# Nanobody substitutions at an interface with a nucleoside phosphorylase

The target is pyrimidine/purine nucleoside phosphorylase from Synergistales.

Target sequence: MSEFINSVDVKVKVNIYCDGKVQSRTLRYPDGKTQTLGVYLPGEFEFHSDGPEKVVMTAGAVEVLFPGDKGWRLVETGGCYDVPANTVFKVRCSEISEYICDFL

Starting nanobody, numbered sequentially rather than by an antibody scheme: QLQLVESGGGLVQAGGSLRLSCTASGRTYAMGWFRQGPGKEREFVALINWIRGTTYYADSVKGRFTISRDNAKNTLYLQMNSLKSEDTAVYYCAASTSRDSPRISFDYWGKGTRVTVSS

The predicted pose of the binder on its target:
């Protein structure tokens, strides 16, 4: 993973979730695709996403729980998880964790 | 501070109906119902997002439950029909105040209202 992302628009307004415990910054590429760079502080969070996402963990680790899962799944740095379209899912972590989210 | 107040829980026989209500004290952009059965994780039931014009239901409740909102009263409803013993849970109202974010987070939660479905 490159240390720097080049030649993108950076949305000035930050995305704030969960009373500040989850934050992300939106990037827009020349072809119109968007991506977020984000941080999870320790906690447990519940999100809804309209479209499909691919999330890559770049620091720390999270556990995720999707509809129909029997238990939480661990996703460590370098790992990823996919969010299906129109999904409510849970994320929890015990350490500060960082991610990149692609909107597909 | 946004407050959510649920009402309408109670005891009902299987096959029956209940209607839950949740009144919000301030501005919201999406609201939903979640439930927690004995010994289980809290699970999603239904949501409505009027900024994006969407509703979603958990598979376990599709066709039986209907979520709706009265914008003038800032009140969320859940009409629960054809109730089953598996629907026994504490039902929580949740709300999002995130308007323009790529995801919707459920930041505010009510204290819950208990629904018991007897056979």
């Amino acid at each position: 993973m490159s240390e720097f992302i080049n030649s993108v628009d950076v949305k000035v307004k930050v995305n704030i979730y969960c009373d500040g415990k989850v934050q992300s910054r939106t990037l827009r590429y020349p072809d119109g695709k968007t991506q977020t760079l984000g941080v999870y502080l320790p906690g447990e969070f519940e999100f809804h996403s309209d479209g499909p996402e691919k999330v890559v963990m770049t620091a720390g680790a999270v556990e995720v729980l999707f509809p129909g899962d029997k238990g939480w799944r661990l996703v460590e740095t370098g790992g990823c998880y996919d969010v299906p379209a129109n999904t409510v899912f849970k994320v929890r972590c015990s350490e500060i964790s960082e991610y990149i989210c692609d909107f597909l | 501070q946004l407050q959510l107040v649920e009402s309408g829980g109670g005891l009902v026989q299987a096959g029956g109906s209940l209607r839950l209500s949740c009144t919000a004290s301030g501005r919201t952009y999406a609201m939903g119902w979640f439930r927690q059965g004995p010994g289980k994780e809290r699970e999603f039931v239904a949501l409505i997002n009027w900024i994006r014009g969407t509703t979603y239901y958990a598979d376990s409740v599709k066709g039986r439950f209907t979520i709706s909102r009265d914008n003038a009263k800032n009140t969320l409803y859940l009409q629960m029909n054809s109730l089953k013993s598996e629907d026994t849970a504490v039902y929580y109202c949740a709300a999002s105040t995130s308007r323009d974010s790529p995801r919707i987070s459920f930041d505010y939660w009510g204290k819950g209202t208990r629904v018991t479905v007897s056979s």

All structures and binding outcomes here are computational predictions, not measurements.

## Round 1: Y56F + P102R + R103L

With Y56F + P102R + R103L, predicted affinity rises, and this design becomes the baseline. In the binder's CDR3 loop, L103 gives up arginine's salt bridge to target E53 and hydrogen bonds to target Y17 and Y40. It still lies against target Y17, F47 and F89, aromatic surroundings that plausibly suit leucine. R102 gains a backbone hydrogen bond with target D50, perhaps because replacing proline frees an amide NH. Beside CDR2, F56 lacks the tyrosine's bond to that aspartate but still touches target N86. The pose also shifts, and no single substitution can be credited.

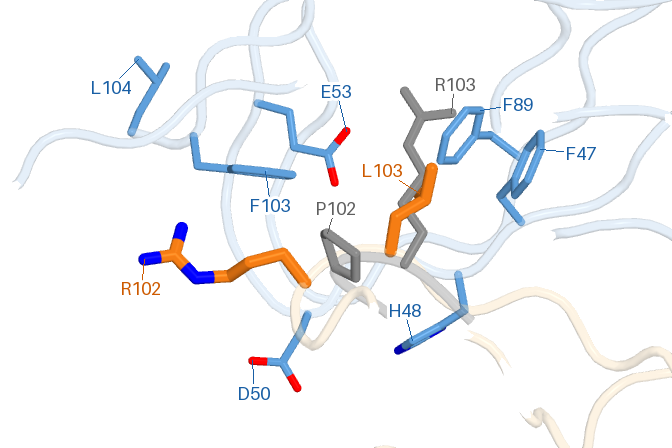
R103L and P102R near target F47, D50, E53 and F89, with old side chains gray, new ones orange and target residues blue. Only one of the repeated predictions is pictured each time, with dashes for its possible hydrogen bonds; the description keeps to bonds found in a majority of the models.

## Round 2: L47S + R102L + D107L

Predicted affinity falls sharply with L47S + R102L + D107L, so the baseline stays. There, binder L47 rests against target H48, R102 meets target D50 and F103, and D107 hydrogen-bonds to the backbone of target C18. The variant cannot be placed reliably, leaving it unclear which contact matters.

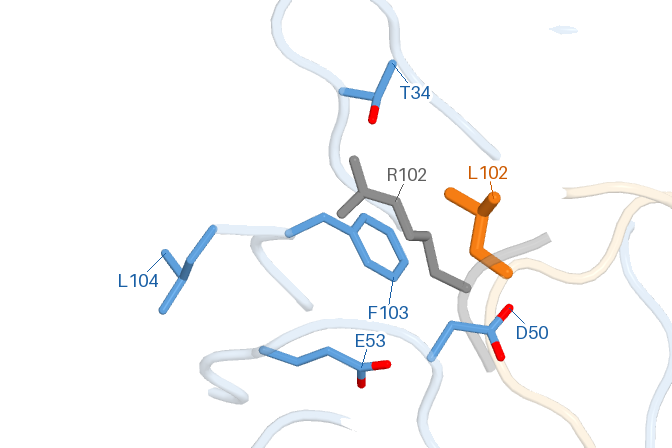
R102L beside target D50, E53 and F103.

## Round 3: R102D + L103Q + D107M

R102D + L103Q + D107M also brings a large fall in predicted affinity and is dropped. No dependable structure emerges. Judging from the baseline, D102 would put negative charge near target D50, and Q103 would bring a polar amide among the target's aromatic rings. Either could be costly, as could the change at binder position 107.

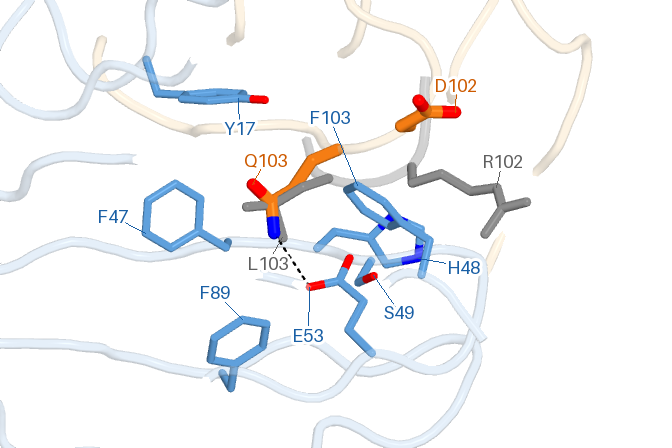
L103Q and R102D with target Y17, F47, E53 and F103.

## Round 4: F56L + R102H + L103I

With F56L + R102H + L103I, predicted affinity falls far below the baseline, which is retained. The substitutions remove the ring touching target N86, shorten the side chain beside target F103, and move a branch point next to target Y17 and F47. Shape may matter as well as hydrophobicity, but the binding geometry is too uncertain to show this.

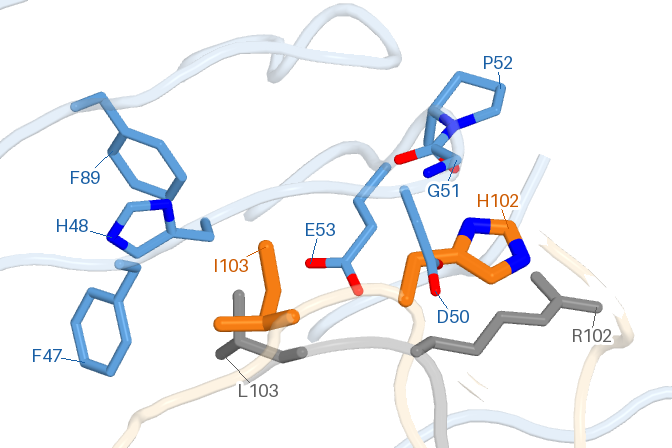
R102H and L103I near target F47, D50, E53 and F89.

## Round 5: R99D + L103Y + S105A

Predicted affinity falls with R99D + L103Y + S105A, and the set is not kept. D99 relieves a close approach between arginine and target K13, both positive, but makes no stable contact itself. Y103 keeps target Y17 and F47 while exchanging target F89 for S49 and E53. A105 touches the same residues as serine. The bulkier tyrosine or the lost contact at position 99 could be responsible, though hydrogen bonds to target N15 and D50 also disappear elsewhere.

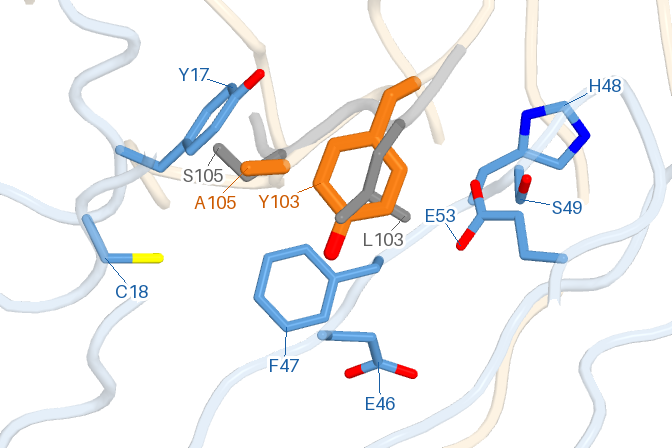
L103Y and S105A with target Y17, F47, S49 and E53.

## Round 6: S98F + R99W + L103F

S98F + R99W + L103F makes predicted affinity fall steeply and is discarded. In the baseline, binder S98 and L103 both touch target Y17, while R99 lies along target K13. Three added aromatic side chains may crowd this part of CDR3, although there is no trustworthy pose to confirm it.

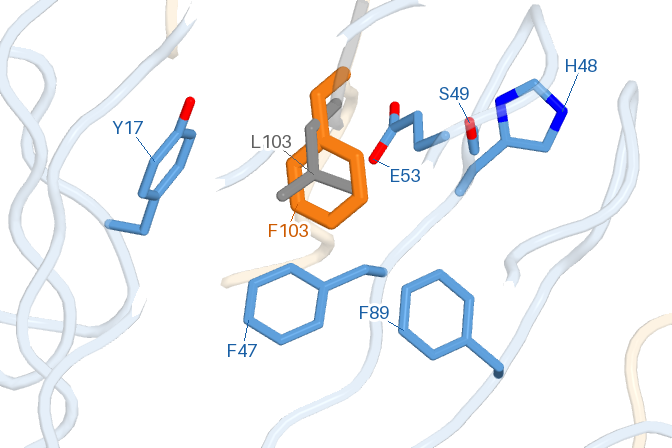
L103F among target Y17, F47 and F89.

## Round 7: L47S + F56S + S98F

A large fall in predicted affinity follows L47S + F56S + S98F, and the baseline stands. The serines remove nonpolar surface that covered target H48 and N86, while F98 adds bulk beside target Y17. The complex is too poorly defined to separate these effects.

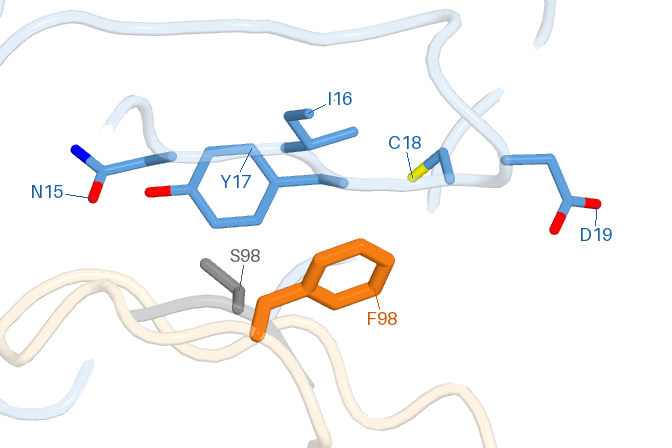
S98F beside target I16, Y17 and C18.

## Round 8: R99Q + R102I + L103N

For R99Q + R102I + L103N, predicted affinity falls markedly, and nothing is carried forward. Q99 removes the positive charge near target K13, but any benefit is outweighed. The branched I102 might disturb backbone pairing with target D50, and polar N103 seems a poor partner for target Y17 and F47. Neither idea can be checked without a reliable structure.

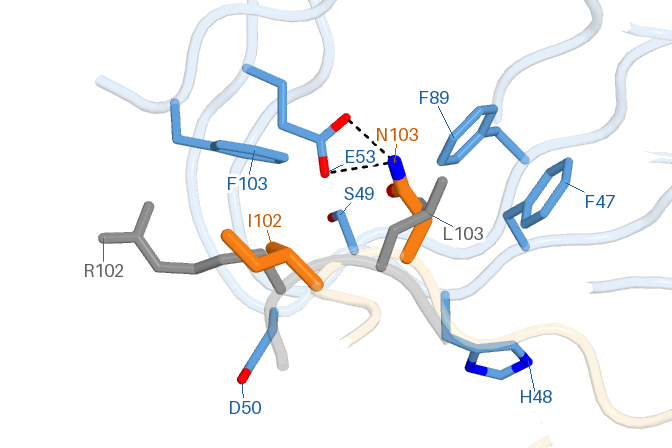
R102I and L103N near target F47, D50, F89 and F103.

## Round 9: L47P + S98F + R102Y

L47P + S98F + R102Y is set aside after predicted affinity falls sharply. Proline could distort the binder strand facing target H48, and the new rings may fit poorly beside target Y17 and F103. The binder has no well-defined placement, so the cause remains open.

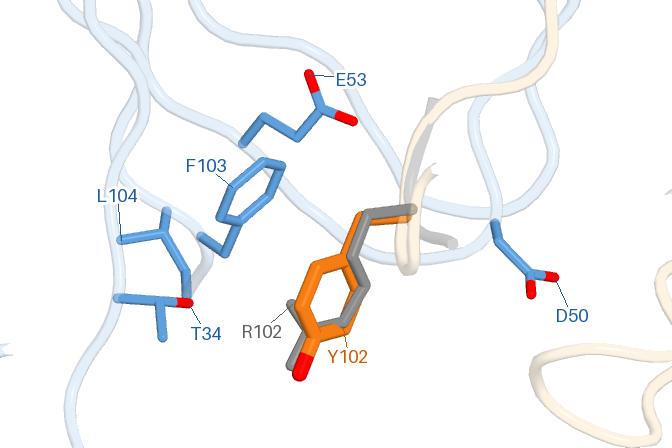
R102Y with target D50, E53 and F103.

## Round 10: D107F

With D107F alone, predicted affinity rises sharply, giving a new baseline. Near the end of CDR3, the aspartate touched target C18 and hydrogen-bonded to its backbone. Phenylalanine forfeits that bond but spreads across target C18, D19 and K21. The gain probably reflects more buried surface, and perhaps the removal of a negative charge near target D19.

Elsewhere, binder F34 regains contact with target E46 and V88, and binder S98 bonds to the backbone of target I16. Binder N49 and T54 lose their bonds to target D50, which therefore appear dispensable.

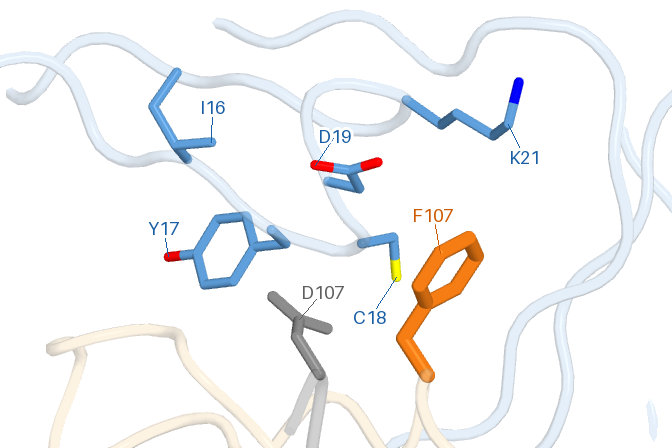
D107F beside target C18, D19 and K21.

## Round 11: W50F + S96D + S105A

Predicted affinity rises with W50F + S96D + S105A, and all three join the baseline. Binder positions 50 and 96 make no persistent target contact before or after. A105, like serine, sits against target Y17 and F47, where a methyl group may be more suitable than a hydroxyl. Binder R102 adds contact with target G51 and a bond to the backbone of target P52. The contacts do not identify which substitution helps, and S105A was also part of the unfavorable set in round 5.

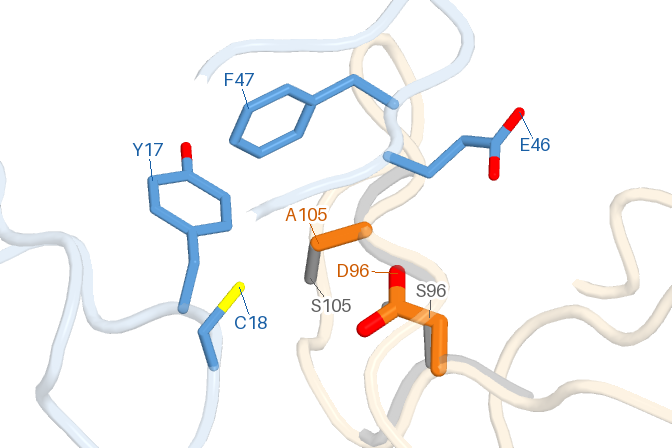
S105A and S96D, shown with target Y17, C18, E46 and F47.

## Round 12: R102P + A105S + F107D

R102P + A105S + F107D restores three starting residues, and predicted affinity falls steeply, leaving the baseline unchanged. P102 touches target N15 and F103 but loses the bonds to target D50 and P52. D107 recovers its bond to target C18 while giving up target D19 and K21. S105 keeps the same partners as alanine. Round 10 suggests that losing F107 explains at least part of the fall.

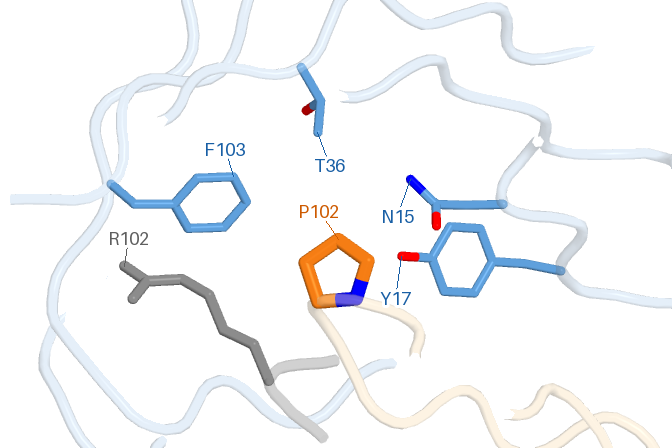
R102P near target N15, Y17 and F103, with the old binder laid onto the new pose.

## Round 13: R102S + I104V + F107D

Under R102S + I104V + F107D, predicted affinity again falls a long way, and the variant is dropped. S102 retains only target F103, so a free backbone NH is apparently not enough to secure the bond with target D50. V104 preserves backbone pairing with target H48 but loses isoleucine's close packing there. D107 again leaves target D19 and K21 uncovered, which obscures the cost of the other substitutions.

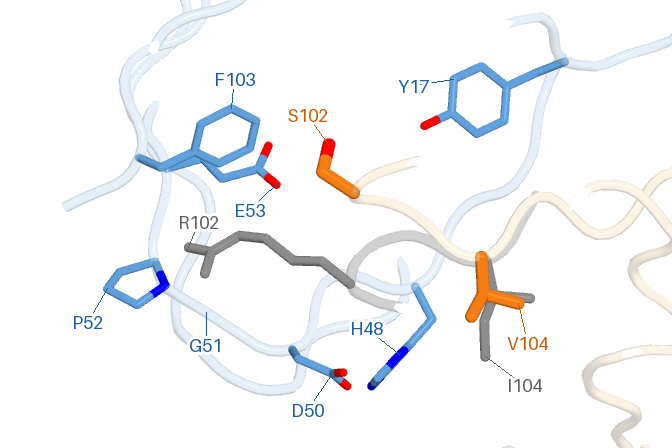
R102S and I104V with target H48, D50, P52 and F103.

## Round 14: L47E + S98I + F106K

Predicted affinity falls heavily with L47E + S98I + F106K, so the baseline holds. Charged residues replace the leucine against target H48 and the phenylalanine whose backbone pairs with target E46. I98 also lacks a hydroxyl to bond with target I16. These are plausible liabilities, but no credible pose is available to rank them.

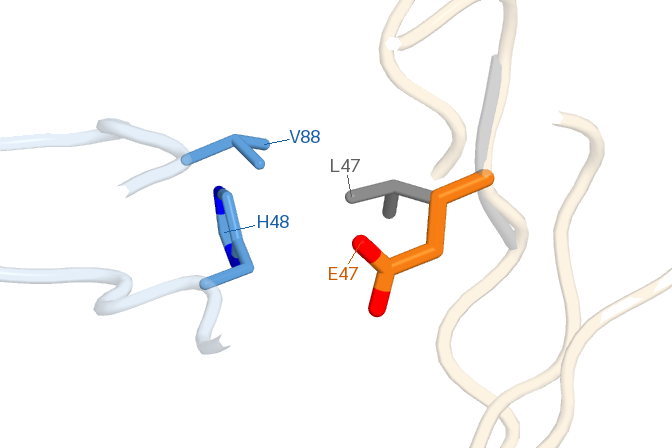
L47E beside target H48 and V88, with the variant laid onto the earlier design's pose.

## Round 15: L103E

The single substitution L103E causes a large fall in predicted affinity and is rejected. Leucine contacts target Y17, F47 and S49, whereas glutamate keeps only F47 and brings its carboxylate close to target E53. Charge repulsion and lost nonpolar packing are the likely causes. The neighboring binder R102 also loses its hold on target G51 and P52.

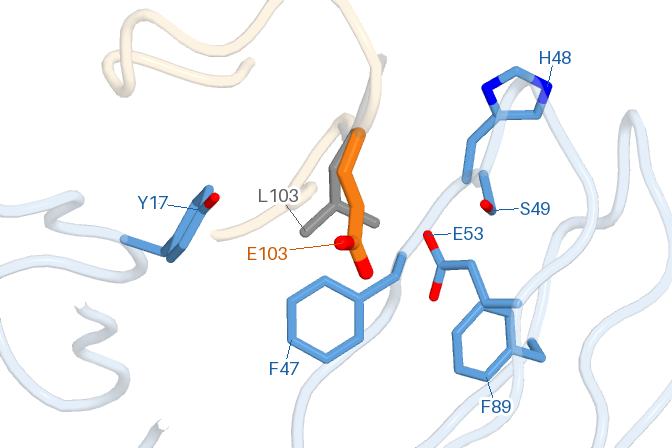
L103E among target Y17, F47, S49 and E53.

## Round 16: S98Y + D100Q + L103W

With S98Y + D100Q + L103W, predicted affinity falls, and the baseline is kept. W103 retains leucine's partners, reaches target Y99 and hydrogen-bonds to target E53. Y98 trades the bond to target I16 for one to target D19, and Q100 touches target Y17 without aspartate's hydrogen bond. Binder R102 gains a salt bridge to target E53 but loses backbone pairing with target D50. These mixed changes do not clearly explain the fall, though larger side chains may displace the loop.

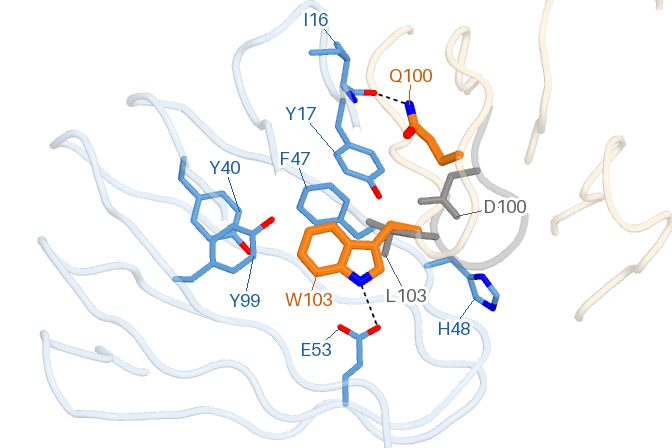
L103W and D100Q with target Y17, F47, E53 and Y99.

## Round 17: F107N

Predicted affinity falls with F107N, which is not adopted. Asparagine touches target C18 but no longer reaches D19 or K21, and a new bond from binder Y108 to target D19 does not compensate. Because asparagine is neutral, this suggests that phenylalanine offers more than the removal of aspartate's charge: the ring's own packing appears to matter.

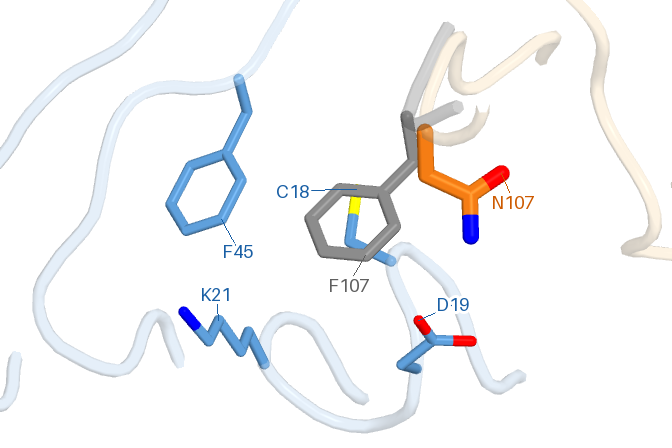
F107N beside target C18, D19 and K21.

## The final design

The best design is the baseline from round 11, carrying W50F + Y56F + S96D + P102R + R103L + S105A + D107F. Its predicted affinity is far above that of the starting nanobody, and its interface is modelled with confidence.

Final sequence: QLQLVESGGGLVQAGGSLRLSCTASGRTYAMGWFRQGPGKEREFVALINFIRGTTFYADSVKGRFTISRDNAKNTLYLQMNSLKSEDTAVYYCAADTSRDSRLIAFFYWGKGTRVTVSS

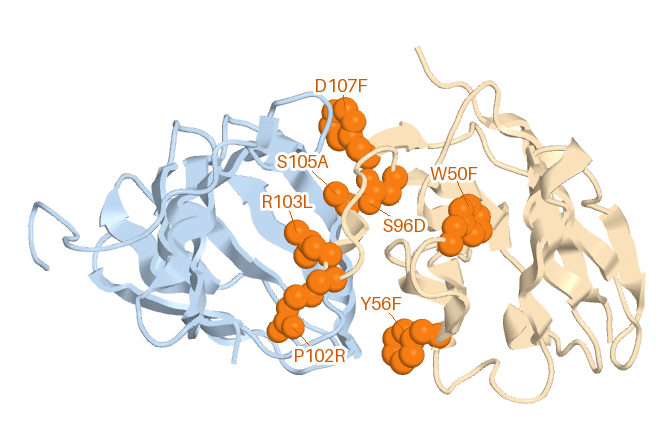
The final complex, with the target pale blue, the binder pale orange and side chains that differ from the start as orange spheres.

## What the target wants from a binder

The predictions favor a CDR3 whose backbone pairs with target D50, H48 and E46 through binder positions 102, 104 and 106, with nonpolar side chains alternating alongside. The firmest evidence concerns position 107, where phenylalanine spans target C18, D19 and K21 and outperforms aspartate and asparagine. At position 103, leucine against target Y17 and F47 is strongly preferred to glutamate. Every other replacement for this leucine also fares worse, though only in combinations.

Less directly, the predictions favor arginine at binder position 102, isoleucine at 104 and a small residue at 105, with binder S98 and D100 hydrogen-bonding to target I16 and Y17. Outside CDR3, the hydrophobic F34, F44, L47 and F56 together cover target E46, H48, N86 and V88. Binder R42 and R52 form salt bridges with target E46 and D50, respectively, although neither arginine is varied.

The predictions disfavor negative charge at binder position 103, near target E53, and short polar side chains at 107. Combined substitutions also suggest avoiding bulky residues at 98, polar residues or proline at 47, and changes that break the backbone pairing with target D50.